The target is an acetyltransferase from Neisseria: MHEVIHYPERRRFQIDINGLEAGYISYTEHNGSWDVDHTEVSPNFRNQGIARMLVDALTAYAEAHGIPLTASCDYAARFIG

The starting binder is a nanobody (VHH): EVQLVESGGGVVQPGGSLRLSCAASGFTSSTYAMYWYRQAAGIERELIASIKRNGDTDYVDSVKGRFTISRDNSENTMYLQMNSLRAEDTGLYYCAALAPSPDGARFFLYWGQGTLVTVSS

Predicted starting complex, target first:
């Protein structure tokens, strides 16, 4: 089991696998809205298909809290709109 | 304990059909999203279909019109109906799920063990 954790102080959602940072998705905040600006997966974890789940965790959080989203990150833009 | 168990993989001829199942157990609430991924030998694991709790679906172009993802929340089971199978569909098919913690501060990522689909004449 892996978990995605929101670190608001660093403005990112991060997944750690066995104590190692495996990837994150980051945002910048503008007037209560978030722009998703970067998605990164460590090369050692690419074959585990986690990039989409980072986008979905961020999206689920924003939806639950009424936070509007945009995406300047090419990957995230496919799923955010 | 949360588990995802895939079934339904096998050997099929080109043009054939298979129906994969993913049984989810141990979740205290419904998952936000469930996914089918596939992995061919020597290639990165590829997302091919997703279904959200609200029923919204998404597919990659290579499977649109051939594969259908569905979800039976009463049996806590997800399905992938695969029609018009091609040799390039051969690979391990993984079920995955994203579920929030009760306080929403975390999301738990679960994977099944994979089920093998072989399309060969």
């Amino acid at each position: 089991m892996h978990e995605v954790i929101h670190y608001p102080e660093r403005r990112r959602f991060q997944i750690d696998i066995n104590g190692l940072e495996a990837g994150y998705i980051s945002y910048t905040e503008h007037n209560g809205s978030w722009d998703v600006d970067h998605t990164e997966v460590s090369p050692n974890f690419r074959n585990q298909g986690i990039a989409r789940m980072l986008v979905d965790a961020l999206t689920a959080y924003a939806e639950a809290h009424g936070i509007p989203l945009t995406a300047s990150c090419d990957y995230a833009a496919r799923f955010i709109g | 304990e949360v588990q995802l168990v895939e079934s339904g993989g096998g050997v099929v001829q080109p043009g054939g059909s298979l129906r994969l199942s993913c049984a989810a157990s141990g979740f205290t609430s419904s998952t936000y999203a469930m996914y089918w991924y596939r992995q061919a030998a020597g290639i990165e694991r590829e997302l091919i279909a997703s279904i959200k709790r609200n029923g919204d679906t998404d597919y990659v172009d290579s499977v649109k019109g051939r594969f259908t993802i569905s979800r039976d929340n009463s049996e806590n089971t997800m399905y992938l109906q695969m029609n018009s199978l091609r040799a390039e569909d051969t690979g391990l098919y993984y079920c995955a799920a994203l579920a929030p913690s009760p306080d929403g501060a975390r999301f738990f990522l679960y994977w099944g063990q994979g089920t093998l689909v072989t399309v060969s004449s």

The site combines the target's N-terminal strand with a helix carrying R52, M53, D56, A57, A60 and Y61. The binder's CDR3 pairs with the strand through backbone hydrogen bonds, while all three CDRs and the framework meet the helix. Numbering is sequential along each chain, and every substitution is in the binder. All structures and changes in binding are computed, and none is measured.

## Trial 1: Y35V

Checked in silico, Y35V looks like a large downgrade from the starting design. Binder Y35, in CDR1, lies against target D56 and hydrogen-bonds to it. Valine has neither the reach nor the hydroxyl for this, which may explain why the variant cannot be placed reliably on the target.

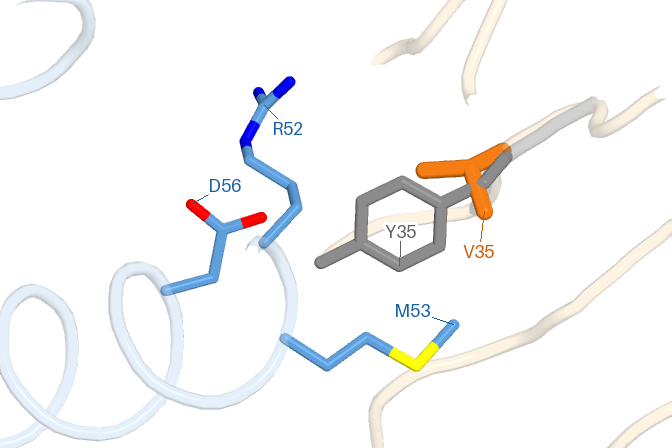
Y35V laid onto the earlier pose, with the old side chain gray, the new one orange, and target R52, M53 and D56 blue. The close-ups each come from a single predicted structure, whose polar contacts are dashed; the text counts only contacts that most of the models share.

## Trial 2: F107R

The F107R change seems to hurt predicted binding badly. Binder F107, in CDR3, pairs its backbone with target V4 and rests against target A57, A60 and Y61. The variant's pose is uncertain, but a charged side chain probably suits this nonpolar patch poorly.

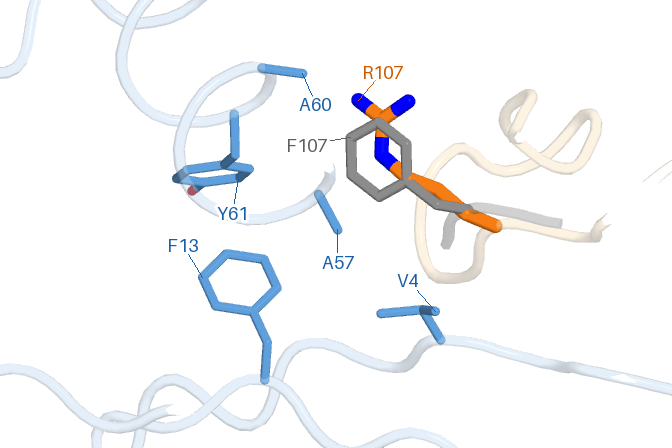
F107R beside target V4, F13, A57, A60 and Y61.

## Trial 3: R53F

R53F can be read as an upgrade to predicted binding, and it is carried forward. Neither residue at this CDR2 position touches the target consistently, so the benefit may be indirect. Elsewhere, binder A33 meets target D56, and binder Y37 and K52 gain hydrogen bonds to the target's Q48 backbone and T59, respectively.

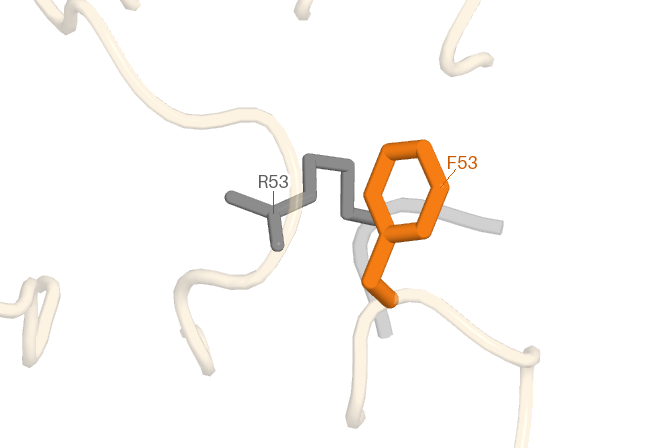
R53F, with no target residue close enough to draw.

## Trial 4: Y35Q

In silico, Y35Q looks far worse than the running best. The hydrogen bond to target D56 gives way to one with the backbone of target A60, and the pose shifts. Binder A33, Y37 and L47 also lose contacts, suggesting that the tyrosine helps position the wider interface.

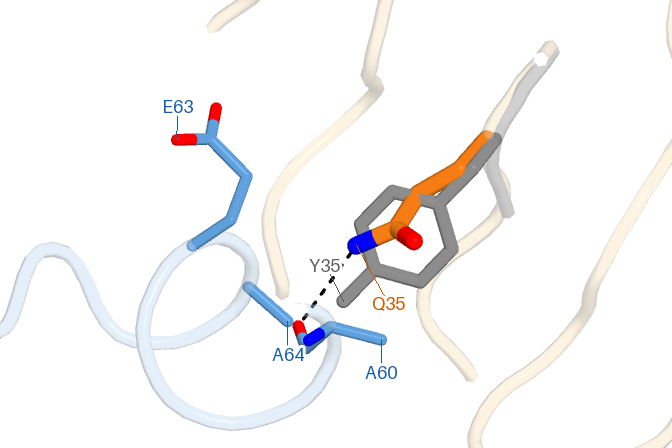
Y35Q near target A60, E63 and A64, with the old binder laid onto the new pose.

## Trial 5: L98E

The L98E change seems to weaken modelled binding sharply. Binder L98, in CDR3, sits against target M53 and A57. Glutamate keeps only the M53 contact and brings a negative charge close to target D56, where repulsion is a likely cost.

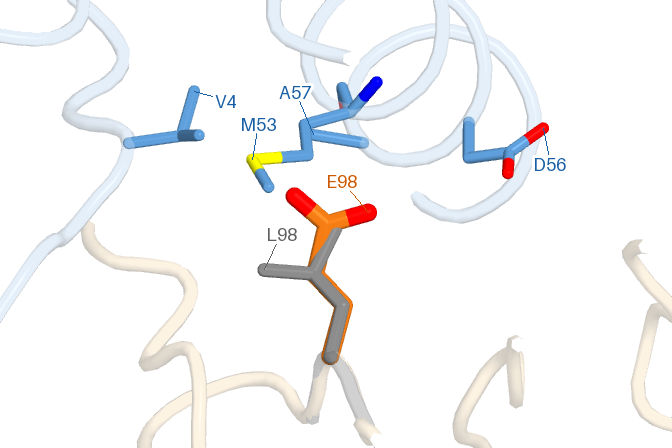
L98E beside target V4, M53, D56 and A57.

## Trial 6: T31I

T31I amounts to a large downgrade in predicted binding. Binder T31, in CDR1, only grazes target A60, and isoleucine finds no lasting contact. Binder Y32 gains a hydrogen bond to target E63, while binder A33, Y37 and L47 lose contacts. The local change does not explain so large a loss.

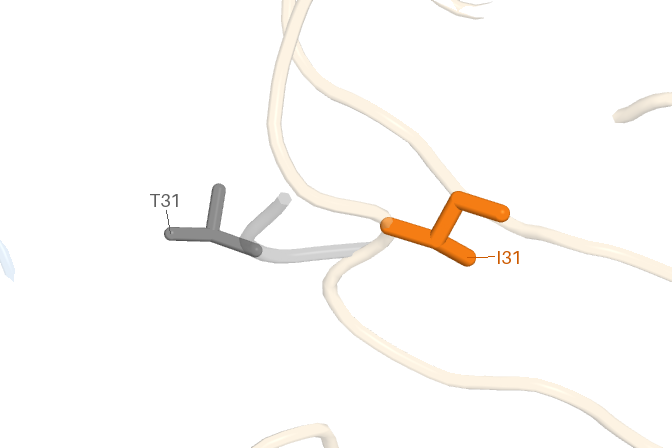
T31I with the old binder laid onto the new pose and no target residue in drawing range.

## Trial 7: F107I

Checked computationally, F107I looks like a large step down. Isoleucine keeps the backbone hydrogen bond and packing with target V4 but no longer reaches target A57 and A60. Hydrophobicity alone appears insufficient where the phenylalanine ring spans strand and helix.

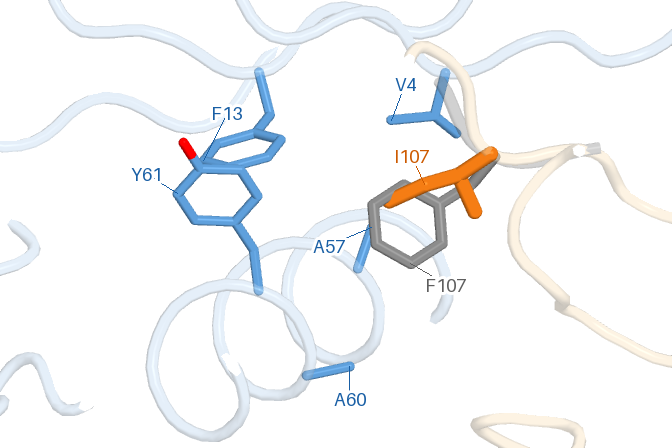
F107I among target V4, F13, A57, A60 and Y61.

## Trial 8: F107Y

The F107Y change seems to hurt predicted binding severely. Tyrosine retains the backbone bond and lies against target A57, A60 and Y61, but packing with target V4 is lost, as is binder L98's contact with target M53. The added hydroxyl may keep the ring from seating as before.

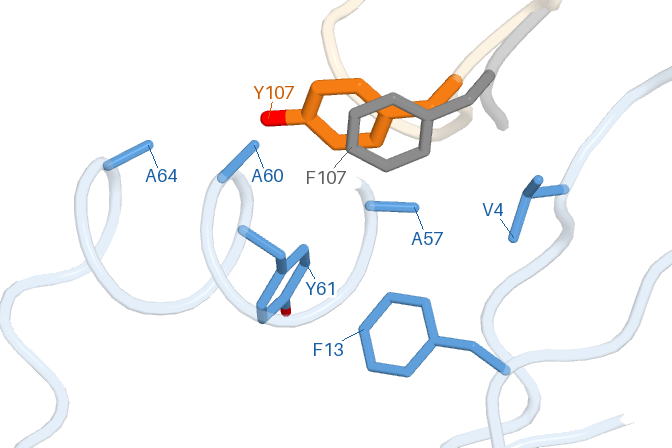
F107Y among target V4, F13, A57, A60, Y61 and A64.

## Trial 9: R106N

R106N can be read as neutral for predicted binding, and the running best stands. This CDR3 position loses its salt bridge with target E3, stays against target I5 and gains a hydrogen bond to the target's H6 backbone. Either the exchange is even or the salt bridge contributes little.

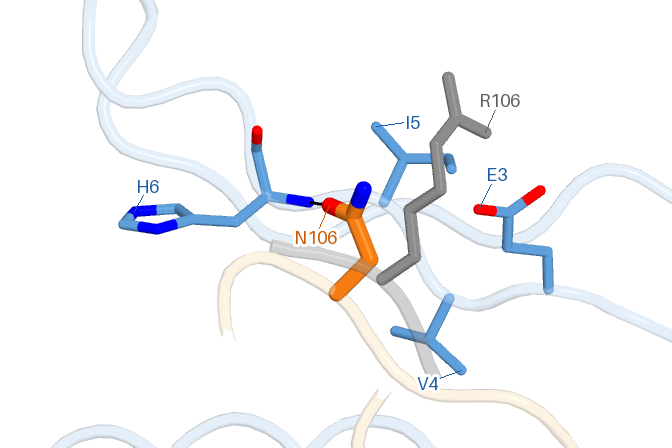
R106N alongside target E3, V4, I5 and H6.

## Trial 10: S50K

In silico, S50K looks like a large downgrade. Binder S50, in CDR2, hydrogen-bonds to target R52, whereas the lysine variant has no dependable pose. Placing a positive charge beside that arginine is a plausible cause.

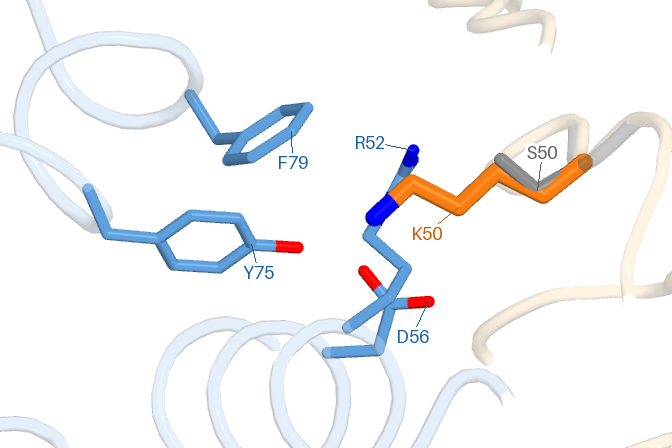
S50K laid onto the earlier pose, near target R52, D56, Y75 and F79.

## Trial 11: G104Y

The G104Y change seems to help predicted binding, and it joins R53F in the running best. Glycine at this CDR3 position only brushes target Y61, while tyrosine lies across target A60, Y61 and A64. Covering this largely nonpolar surface probably outweighs contacts lost by binder A33, Y37 and L47. Binder Y32 also gains contacts with target D56 and E63.

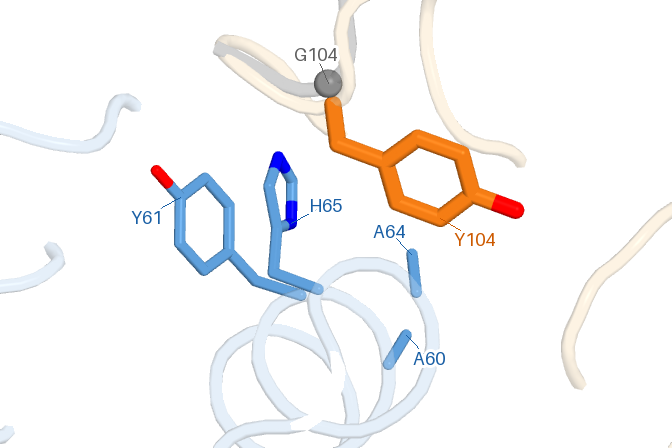
G104Y beside target A60, Y61, A64 and H65.

## Trial 12: S50Y

S50Y amounts to a neutral substitution for modelled binding and is not kept. Tyrosine preserves the hydrogen bond to target R52 and adds packing against it. Binder Y37 and L47 regain contacts as binder Y32 loses some. Since a large residue fits, lysine's earlier cost more likely reflects charge than size.

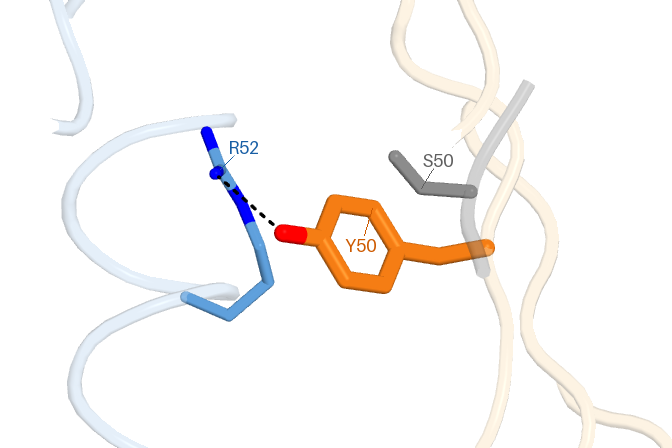
S50Y beside target R52.

## Trial 13: F108Y

Checked in silico, F108Y looks like a wash, so phenylalanine stays. Both rings at this CDR3 position rest against target M1 and E3, and the added hydroxyl finds no hydrogen-bond partner on the target.

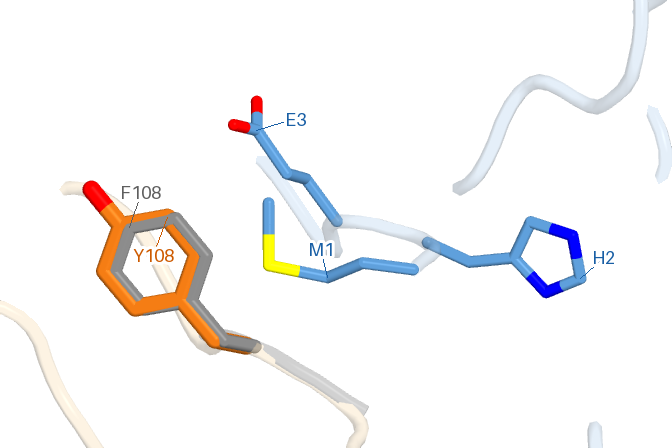
F108Y alongside target M1, H2 and E3.

## Trial 14: F108G

The F108G change seems to do little to predicted binding and is not kept. Glycine gives up the packing against target M1 and E3, leaving only glancing contact with target H2 and E3. The ring apparently contributes little despite lying at the interface.

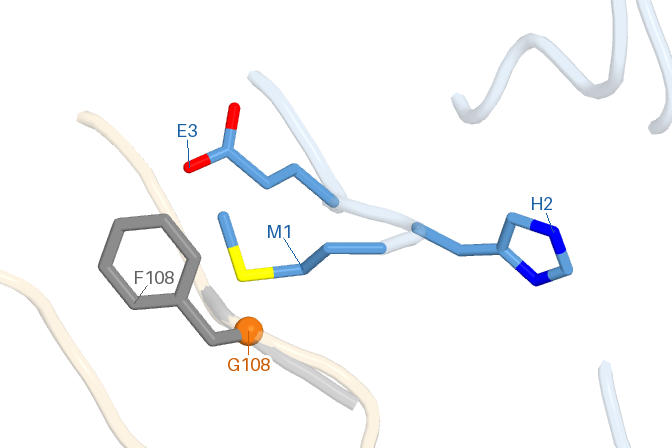
F108G alongside target M1, H2 and E3.

## Trial 15: K52G

K52G can be read as an upgrade to predicted binding, and it enters the running best. Lysine at this CDR2 position skims target D56, T59 and E63, and glycine is similarly marginal near target R52 and D56. Binder A33, Y35 and Y37 gain contacts with target D56, R52 and Q48, respectively, while binder Y32 loses contacts. Removing the long side chain may let these neighbors settle closer.

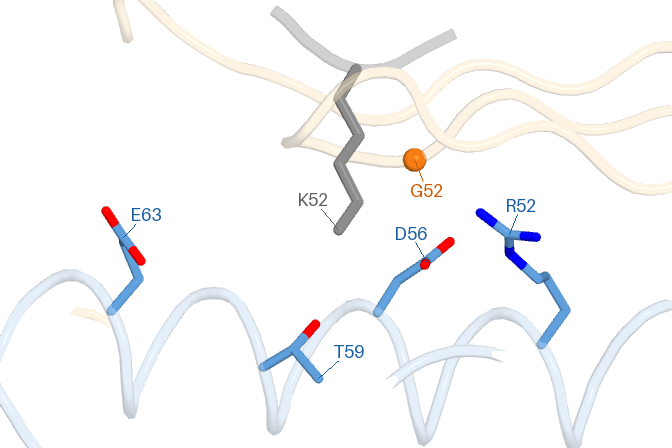
K52G near target R52, D56, T59 and E63.

## Trial 16: Y35V

Checked in silico on the current running best, Y35V again looks like a large downgrade. Here tyrosine lies against target R52 and M53 and hydrogen-bonds to target D56. Valine sustains none of these contacts, consistent with a need for both reach and a polar tip.

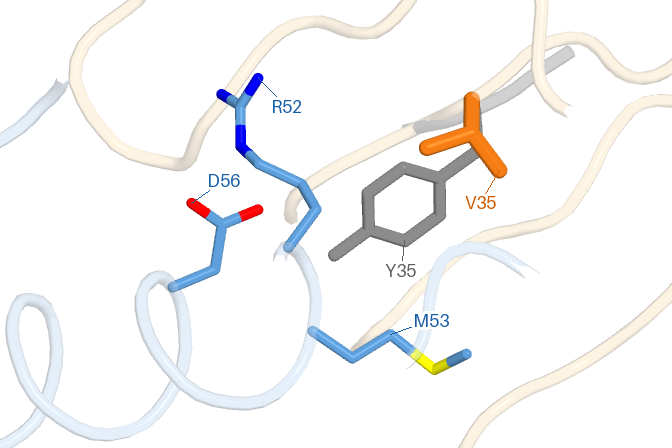
Y35V near target R52, M53 and D56.

## Trial 17: D56G

The D56G change seems to leave predicted binding about the same and is not kept. Binder D56, in CDR2, forms a salt bridge with target R52 but also sits near the like charge of target D56. Glycine removes both effects, which may cancel, and keeps the backbone hydrogen bond to target R52.

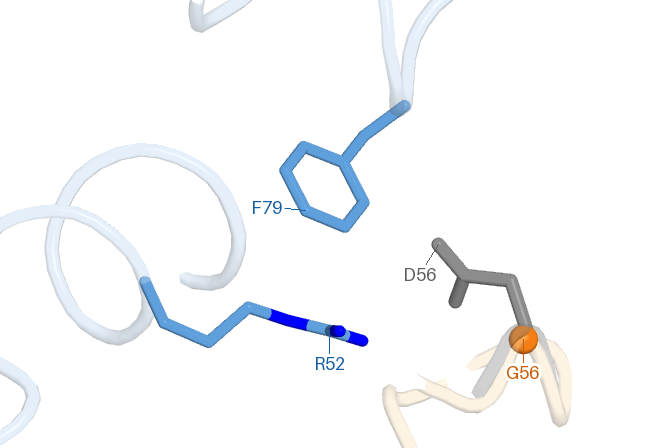
Binder D56G near target R52 and F79.

## Trial 18: F107V

F107V amounts to a large downgrade in predicted binding. Valine keeps the backbone bond to target V4 and nestles against it, but loses target A57 and A60. Like isoleucine, it appears too short to reach the helix.

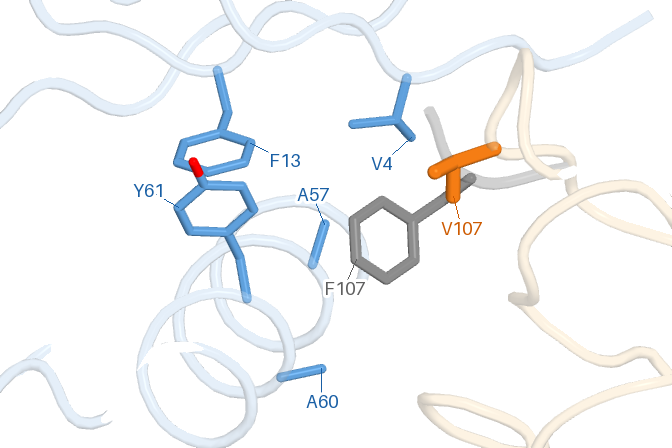
F107V among target V4, F13, A57, A60 and Y61.

## Trial 19: G52Y

In silico, G52Y looks like a downgrade, so glycine stays. Where glycine makes little contact, tyrosine hydrogen-bonds to target R52 and D56. However, binder A33, Y35 and Y37 lose the contacts gained with K52G, suggesting that bulk here costs more than the new bonds return.

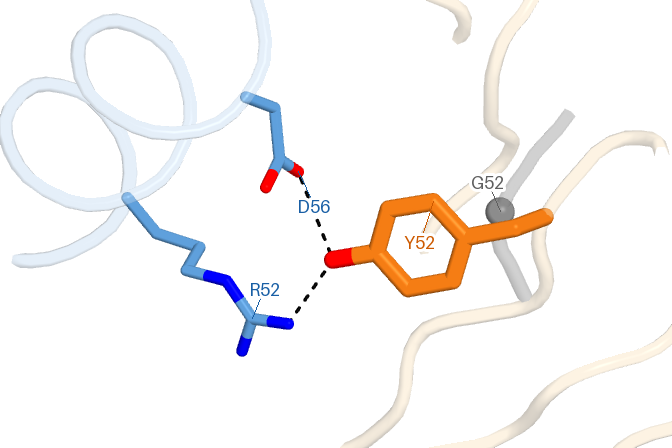
G52Y beside target R52 and D56, with the old binder laid onto the new pose.

## The final design

The best design in the series carries K52G, R53F and G104Y and is predicted to bind far better than the start: EVQLVESGGGVVQPGGSLRLSCAASGFTSSTYAMYWYRQAAGIERELIASIGFNGDTDYVDSVKGRFTISRDNSENTMYLQMNSLRAEDTGLYYCAALAPSPDYARFFLYWGQGTLVTVSS

Its interface is modelled with confidence, and binder F53 now rests against target D56 and A60.

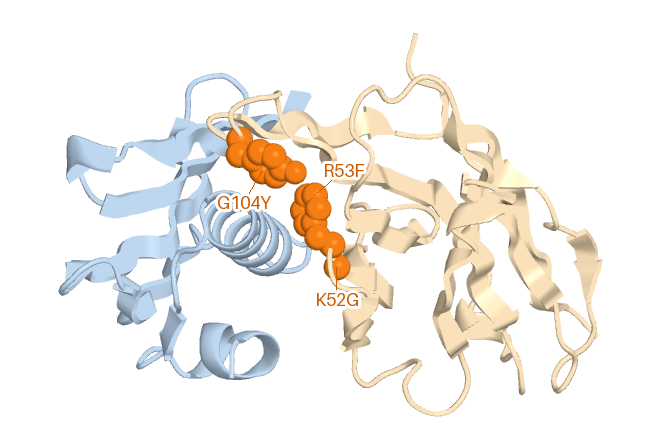
The final complex, with the target pale blue, the binder pale orange and the substituted positions as orange spheres.

## What the target wants

The predictions favor a binder that pairs its CDR3 backbone with the target's N-terminal strand and covers the adjacent helix. Three binder side chains appear to carry the interface. Position 35 favors tyrosine, which reaches target D56 with a hydrogen bond. Position 107 favors phenylalanine against target A57 and A60, with even tyrosine faring far worse. Position 98 favors nonpolar leucine over an acid beside target M53 and D56.

Around this core, predicted binding benefits from tyrosine at binder position 104, phenylalanine at 53 and glycine at 52. Binder positions 56, 106 and 108 tolerate the substitutions tried, and 50 accepts serine or tyrosine. Threonine is preferred to isoleucine at 31, for unclear reasons. The predictions favor avoiding shorter side chains at binder positions 35 and 107, positive charge at 50 and 107, negative charge at 98, and bulk at 52.